# Swapping residues in a minibinder against a phage tail assembly chaperone

The target is a phage tail assembly chaperone from an unclassified Pseudomonas.

Target sequence: MKYFYSAKTNGAYIDALNTVMPDDAVEISKKTYVNLFTVPINGTVGPGKDGLPIVIAASGPTDDEIFAREREWRDRELLRSDGVVARHRDQVEVGEATTLTGVQYKSLQSYRSQLRNWPEQKEFPILSSRPIAPDWLAAQIE

Starting minibinder: MTYEELQEEHRRLRLRLVYEEISFGLRIELYEYDDGTWSIRAFADGPPVFIGPFATREEADRARLEYLRILHDLLFGPLPQ

The two are predicted to dock like this:
């Protein structure tokens, strides 16, 4: 089985699965194919001067990209805990025994308040300064 | 037909994503073109592996399963001596 790369398409091909390929396709080793196209890499793949694939190391993200990604993390944390809050409120409203204790519910709401305020803190977007989730929260996510 | 001629023809066609999965950490996408042909793209964080084209959904599904078998052998096959 043979593996190919095309600089024109910046894509990989396998002879057993492709009846046609770009006319610039060059054969690459199995090792190169695995390392560049089947596993995560730190960077991007692009053509070298000889038409073979090379790793182009990631230039670090811009400040705007860092801030956007950190805000996305914050939004996902709020989203994943929304159901836990809703369940507790529904249980209280109908007089059912709550899954969370009152202390746990207060800790969750404190965490969510810290999340909402996170982009405004001077430590934002430093990962080590993120609001810390209650350790029991992961077990409650549905 | 050359690859370039095929690609020019496919640029004129509409395509839709019909099926997708994540297997071995790769996103595998199955596309149908307006002319009834099919293709697959497979990728992680980088550029795609291109697979196809195929005349039928059945051929594309067989190629997808064969690709998964190839991946399994590449990732978990015997270590070199």
């Amino acid at each position: 089985m043979k593996y190919f790369y095309s600089a024109k398409t910046n894509g990989a091909y396998i002879d057993a699965l492709n009846t046609v390929m770009p006319d610039d396709a060059v054969e690459i080793s199995k090792k190169t194919y695995v390392n560049l196209f089947t596993v995560p890499i730190n960077g991007t793949v692009g053509p070298g001067k000889d038409g073979l694939p090379i790793v182009i190391a990631a230039s670090g993200p811009t400040d705007d990209e860092i801030f956007a990604r950190e805000r996305e993390w914050r939004d996902r944390e709020l989203l994943r805990s929304d159901g836990v809050v809703a369940r507790h409120r529904d249980q209280v409203e109908v007089g059912e025994a709550t899954t969370l204790t009152g202390v746990q519910y207060k800790s969750l709401q404190s965490y969510r308040s810290q999340l909402r305020n996170w982009p405004e803190q001077k430590e934002f977007p430093i990962l080590s300064s993120r609001p810390i989730a209650p350790d029991w929260l992961a077990a409650q996510i549905e | 037909m050359t690859y370039e001629e095929l690609q020019e023809e496919h640029r004129r066609l509409r395509l839709r994503l019909v099926y997708e999965e994540i297997s071995f950490g790769l996103r595998i996408e199955l596309y149908e073109y307006d002319d009834g042909t099919w293709s697959i793209r497979a990728f992680a964080d980088g550029p795609p592996v291109f697979i196809g084209p195929f005349a039928t959904r059945e051929e594309a599904d067989r190629a997808r399963l064969e690709y998964l078998r190839i991946l399994h052998d590449l990732l978990f096959g015997p270590l070199p001596q």

All structures and binding changes here are computed predictions for each variant, not measurements.

## Round 1: F50Y

Does the F50Y variant bind the target more tightly than its parent sequence, the best design so far?

Yes, it is predicted to bind more tightly. On the binder's fourth strand, either ring lies against target G11 and Y13, while the backbone hydrogen-bonds to target A12 and N18. The added hydroxyl finds no partner on the target, and binder Y67 loses its hydrogen bond to target Y33, so the contacts do not explain the gain. F50Y is carried forward.

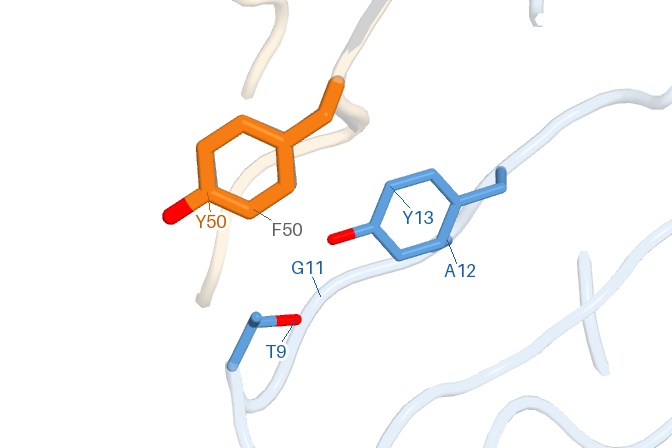
Binder swap F50Y near target T9, G11, A12 and Y13, with the old side chain gray, the new one orange and the target's residues blue. Only one of the repeated predictions is pictured each time, with dashes for its possible hydrogen bonds; the text counts only contacts that most of the models share.

## Round 2: S39T

Would S39T hurt how this binder sticks to the target?

Yes, it is predicted to hurt. The swap adds a methyl group on the binder's third strand, where neither serine nor threonine keeps in contact with the target. Binder Y67 even regains its hydrogen bond to target Y33, which leaves the loss unexplained. S39 stays.

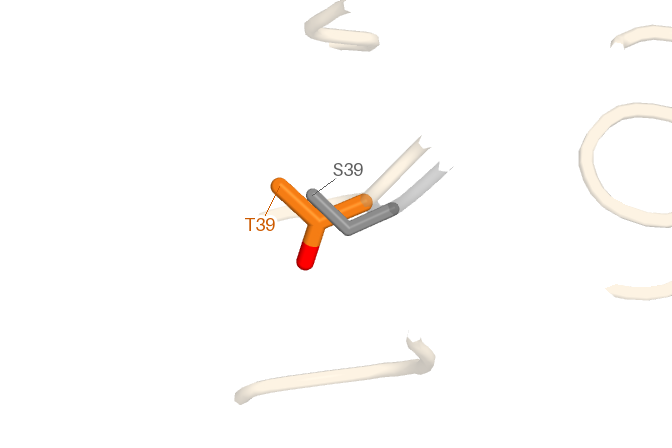
Binder swap S39T, with no target residue near enough to draw.

## Round 3: L74M

Would you expect L74M to destabilise the binder–target complex?

Yes, the modelled complex is greatly destabilised. L74, on the binder's second helix, nestles among target Y3 and the helical residues K30, Y33 and V34. With methionine, the binder cannot be placed on the target with confidence. Both side chains are hydrophobic, so the site probably depends on leucine's compact, branched shape. L74 stays.

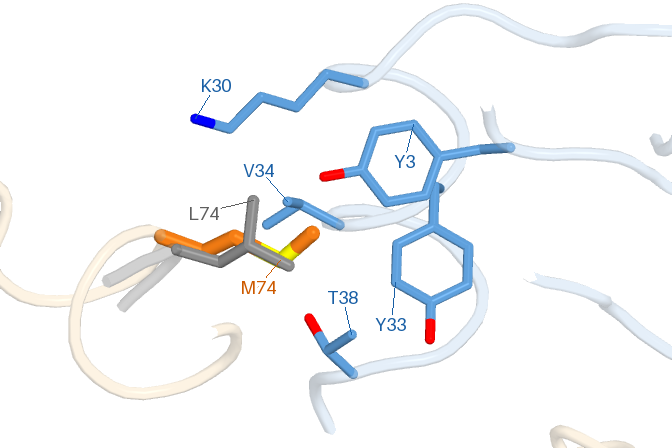
Binder swap L74M among target Y3, K30, Y33, V34 and T38.

## Round 4: E20V and L79R

Do E20V and L79R together disrupt the binder's association with the target?

No, association is predicted to improve. Binder position 20, on the first strand, trades an acid for a strand-friendly valine, while position 79, in the tail, gains a positive charge. Neither has lasting target contact before or after. The effect could come through folding or overall charge, but neither swap can be credited alone. Both join the parent sequence.

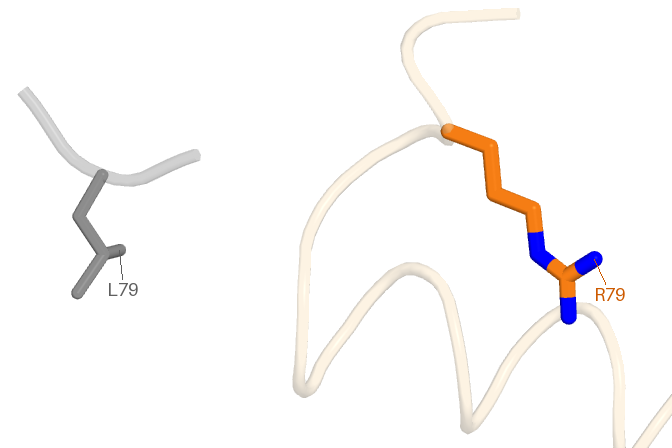
Binder swap L79R, with the old binder overlaid on the new pose and no target residue near enough to draw.

## Round 5: D45E and E66L

How does the variant with D45E and E66L stack up against the parent sequence on binding?

It falls far behind in the prediction. Binder D45, in a loop, rests against target P40, whereas the longer glutamate only grazes target I41. On the second helix, binder position 66 touches target L17 as either glutamate or leucine. Losing the P40 contact is a plausible cause, though removing the charge at 66 could also matter. Both swaps are dropped.

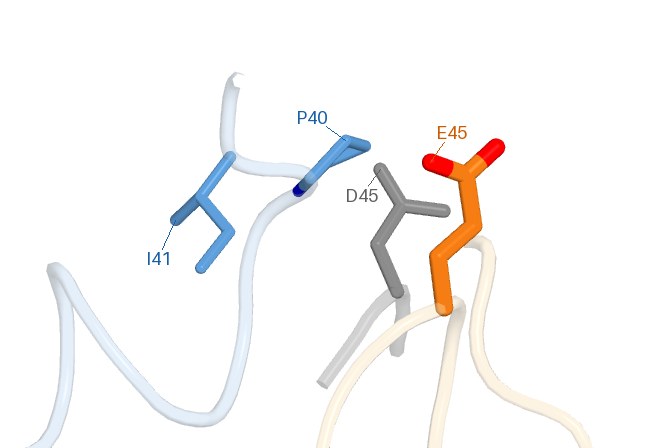
Binder swap D45E beside target P40 and I41.

## Round 6: S39T

With V20 and R79 in place, does the S39T variant bind the target more tightly than the parent sequence?

No, predicted binding is weaker. Binder position 39 again makes no regular target contact. Elsewhere, binder E4 settles against target D23 and hydrogen-bonds to its backbone, but these new contacts offer no clear reason for the decline. Serine is kept.

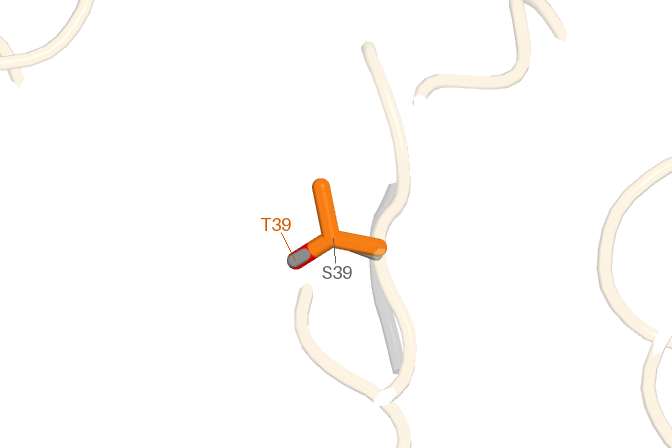
Binder swap S39T, too far from the target for any of its residues to be drawn.

## Round 7: F54L and Y67L

Would F54L and Y67L together hurt how this binder sticks to the target?

Yes, they are predicted to hurt badly. Binder F54, in a loop, only brushes target L17, while Y67, on the second helix, lies against target I14 and L17. With both rings replaced by smaller leucines, no reliable binding arrangement emerges. Y67's closer contact makes it the likelier cause, but F54 may help support the binder's fold. Neither swap is kept.

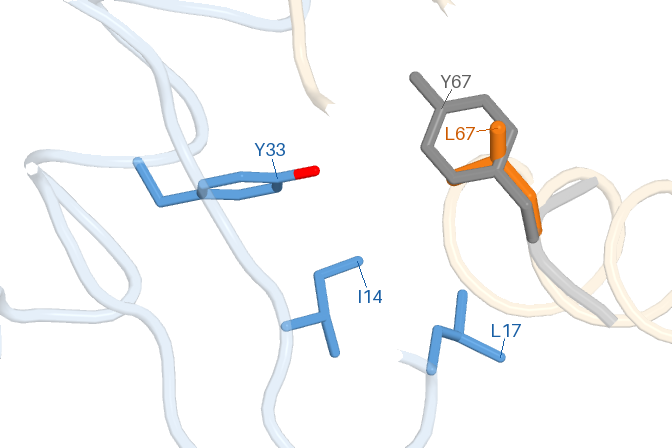
Binder swap Y67L near target I14, L17 and Y33.

## Round 8: Q7M

Would you expect Q7M to destabilise the complex?

No, predicted stability stays about the same. On the binder's first helix, neither the polar glutamine nor the hydrophobic methionine holds a target contact. Extra hydrophobicity presumably offers little without a surface to bury it against. Q7 stays.

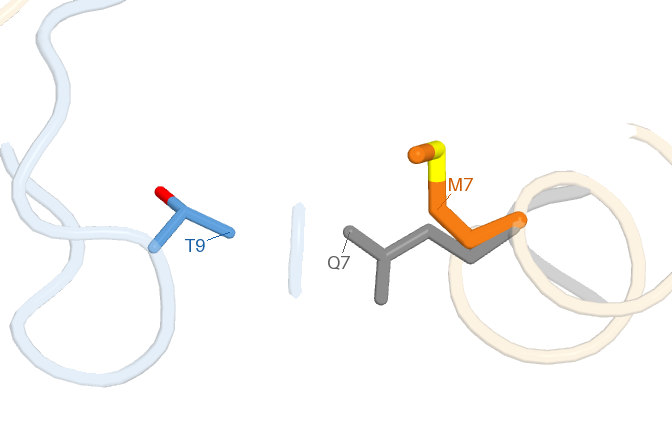
Binder swap Q7M near target T9.

## Round 9: L74F

Does L74F disrupt the binder's association with the target?

Yes, association is severely disrupted in the prediction. Leucine sits among target Y3, K30, Y33 and V34, but the phenylalanine variant has no dependable placement on the target. A rigid ring fares poorly here, as flexible methionine did, which strengthens the inference that this site selects for shape as well as hydrophobicity. Leucine remains.

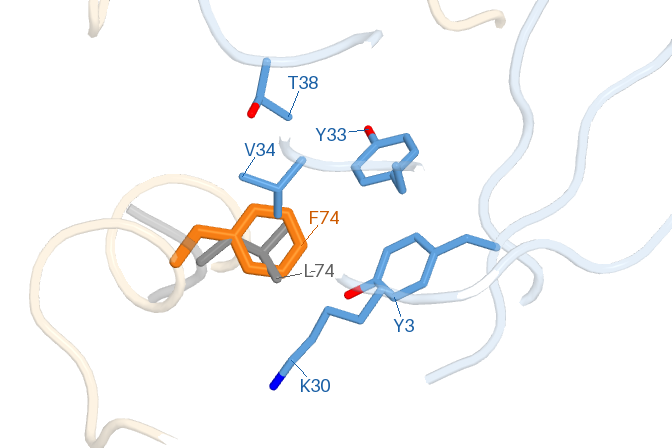
Binder swap L74F near target Y3, K30, Y33, V34 and T38, with the variant overlaid on the earlier design's pose.

## Round 10: L26V

How does the L26V variant compare with the parent sequence on binding?

It comes out ahead in predicted binding. L26, on the binder's second strand, presses against target T38, which the shorter valine hardly reaches. Meanwhile, binder A44 gains contact with target T38 and V39, and binder D45 with target I41. The smaller side chain may let this binder loop settle closer to the target. L26V is carried forward.

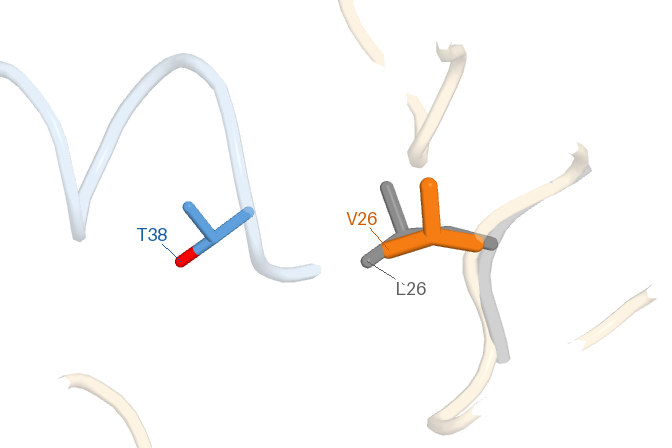
Binder swap L26V beside target T38, with the old binder overlaid on the new pose.

## Round 11: Y50F

Does the Y50F variant bind the target more tightly than the parent sequence?

No, predicted binding is essentially unchanged. Binder position 50 still meets target G11 and Y13, and its backbone keeps the hydrogen bonds to target A12 and N18. Despite the gain in round 1, the hydroxyl appears dispensable in this background. Y50 is retained.

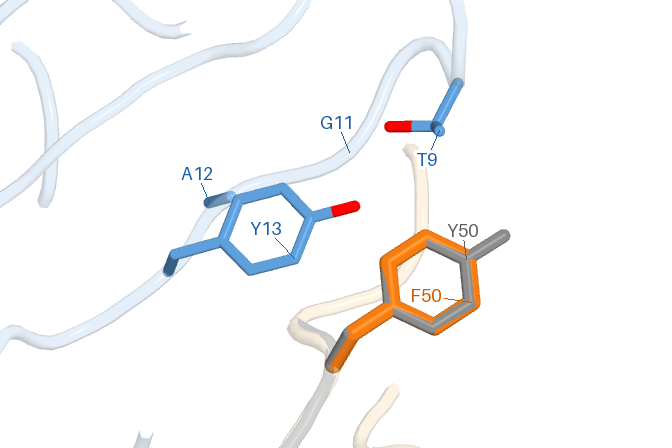
Binder swap Y50F near target T9, G11, A12 and Y13.

## Round 12: R79K

Would R79K hurt how this binder sticks to the target?

No, it likely has no real effect. Neither residue in the binder's tail holds on to the target. Since both are positive, the swap suggests that arginine itself is not required but leaves the role of charge open. R79 stays.

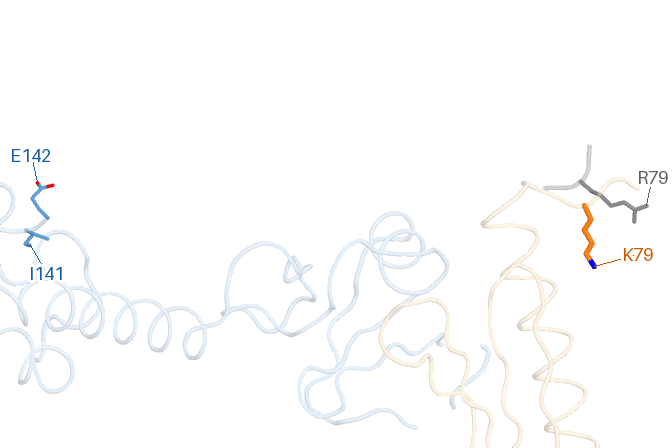
Binder swap R79K near target I141 and E142.

## Round 13: L13Q

Would you expect L13Q to destabilise the complex?

No, the complex likely stays about as stable. This binder loop position has no sustained target contact as leucine or glutamine, which may be why a polar replacement is tolerated. The parent sequence keeps L13.

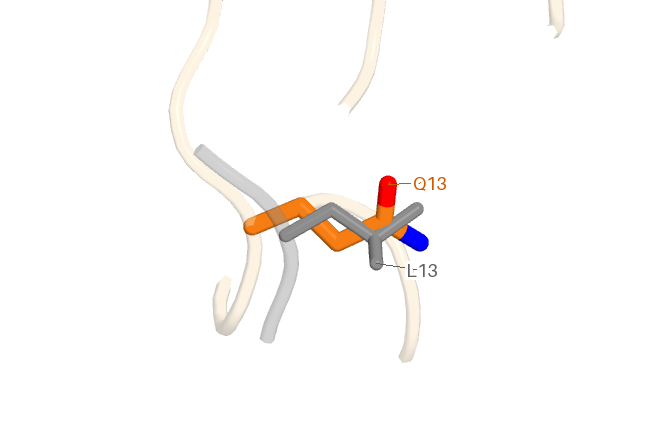
Binder swap L13Q, with no target residue in drawing range.

## Round 14: I51D and Y67R

Do I51D and Y67R together disrupt the binder's association with the target?

Yes, predicted association suffers heavily. Binder I51, on the fourth strand, touches target L17, and binder Y67 covers target I14 and L17. With charges at both positions, the model finds no convincing way to seat the binder. Burying charges against this hydrophobic patch is probably costly, though the two swaps' effects cannot be separated. Both are discarded.

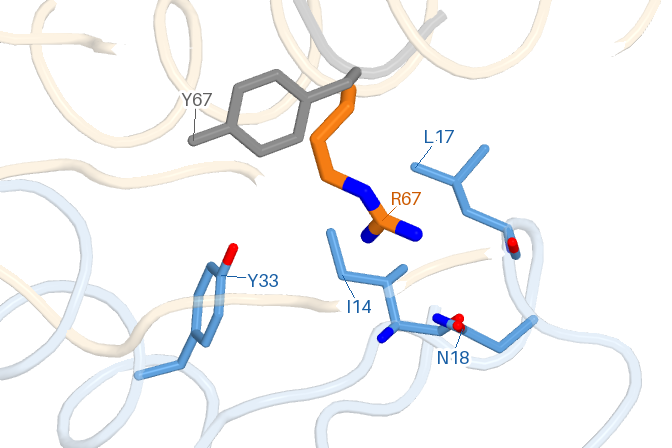
Binder swap Y67R near target I14, L17, N18 and Y33, with the variant overlaid on the earlier design's pose.

## Round 15: S39T

Now that V26 is present, how does S39T stack up against the parent sequence?

It is roughly level in predicted binding. Binder position 39 still forms no persistent target contact with either residue. The earlier penalty may have depended on the rest of the sequence, but the contacts give no reason for it. S39 remains.

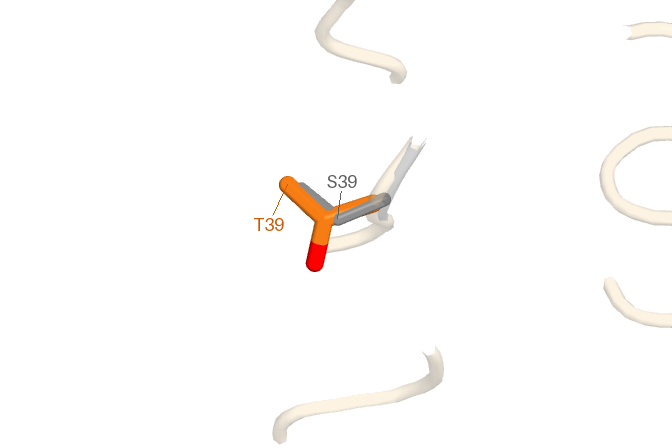
Binder swap S39T, shown without target residues because none is close.

## Round 16: Y3W and E4D

Does the variant with Y3W and E4D bind the target more tightly than the parent sequence?

No, computed binding is about the same. On the binder's first helix, Y3 touches target T9, V20, M21 and P22 and hydrogen-bonds to target Y13. Tryptophan keeps V20, M21 and P22, loses T9, and leans on Y13 without the hydrogen bond.

Binder E4 touches target D23 and hydrogen-bonds to its backbone. The shorter aspartate loses both interactions yet stays near D23's like charge. These hydrogen bonds seem to contribute little, although the swaps could offset each other. Neither is adopted.

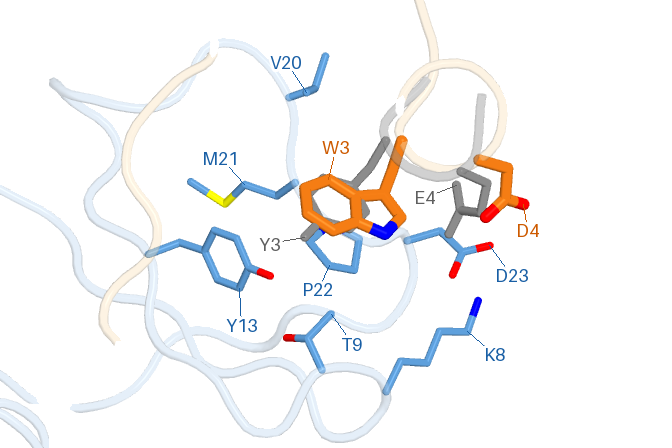
Binder swaps Y3W and E4D near target K8, T9, Y13, V20, M21, P22 and D23.

## Round 17: Y3R

Would Y3R hurt how this binder sticks to the target?

No, little change is predicted. Arginine gives up binder Y3's contacts with target T9, V20, M21 and P22 and its hydrogen bond to target Y13, and only skims target D23. As with tryptophan, the result suggests that tyrosine is not essential here, however well connected it looks. Y3 stays.

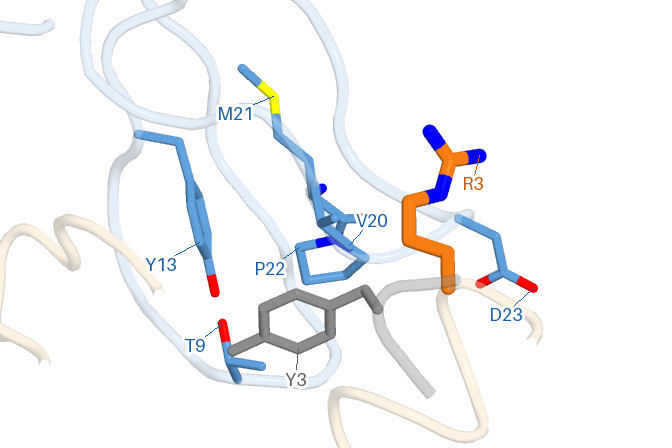
Binder swap Y3R near target T9, Y13, V20, M21, P22 and D23.

## The resulting design

The best design overall comes from round 10 and carries E20V, L26V, F50Y and L79R. It is predicted to bind far better than the starting minibinder, with a confidently modelled interface.

Final sequence: MTYEELQEEHRRLRLRLVYVEISFGVRIELYEYDDGTWSIRAFADGPPVYIGPFATREEADRARLEYLRILHDLLFGPRPQ

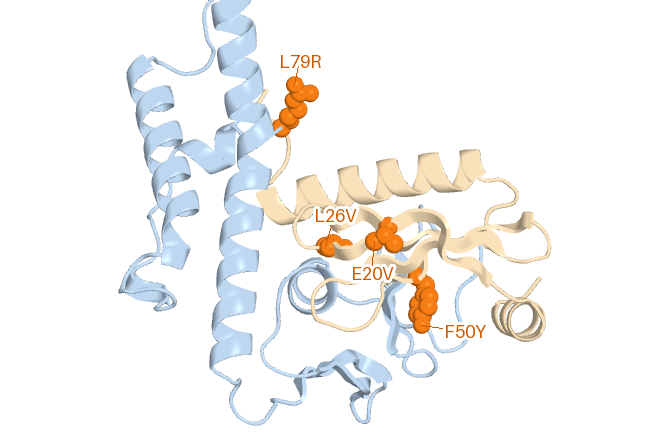
The whole final complex, with the target pale blue, the binder pale orange and the side chains that differ from the start as orange spheres.

## What this target wants from a binder

The predictions favor backbone pairing flanked by well-fitted hydrophobic side chains. Binder P48 and Y50 make backbone hydrogen bonds with target A12, and binder G52 with target L17. Either tyrosine or phenylalanine suits binder position 50, against target G11 and Y13. Nearby, binder P47 meets target N10, F37 and V45, and binder V49 meets target A12 and Y33, though neither was varied.

The clearest preference is for leucine at binder position 74, among target Y3, K30, Y33 and V34. Methionine and phenylalanine are both best avoided there. Around target I14 and L17, the predictions favor keeping the binder's hydrophobic I51 and I70 and aromatic Y67. Evidence from paired swaps argues against charges at 51 and 67, and against losing the rings at 54 and 67.

Beside target T38 to I41, the models prefer the smaller valine at binder position 26, with A44 and D45 lying close against the target. D45E combined with E66L is best avoided.

Binder positions 3, 4, 7 and 13 tolerate the swaps tried. Away from the interface, the predictions favor V20 together with a positive residue at 79, and threonine offers no advantage over serine at 39.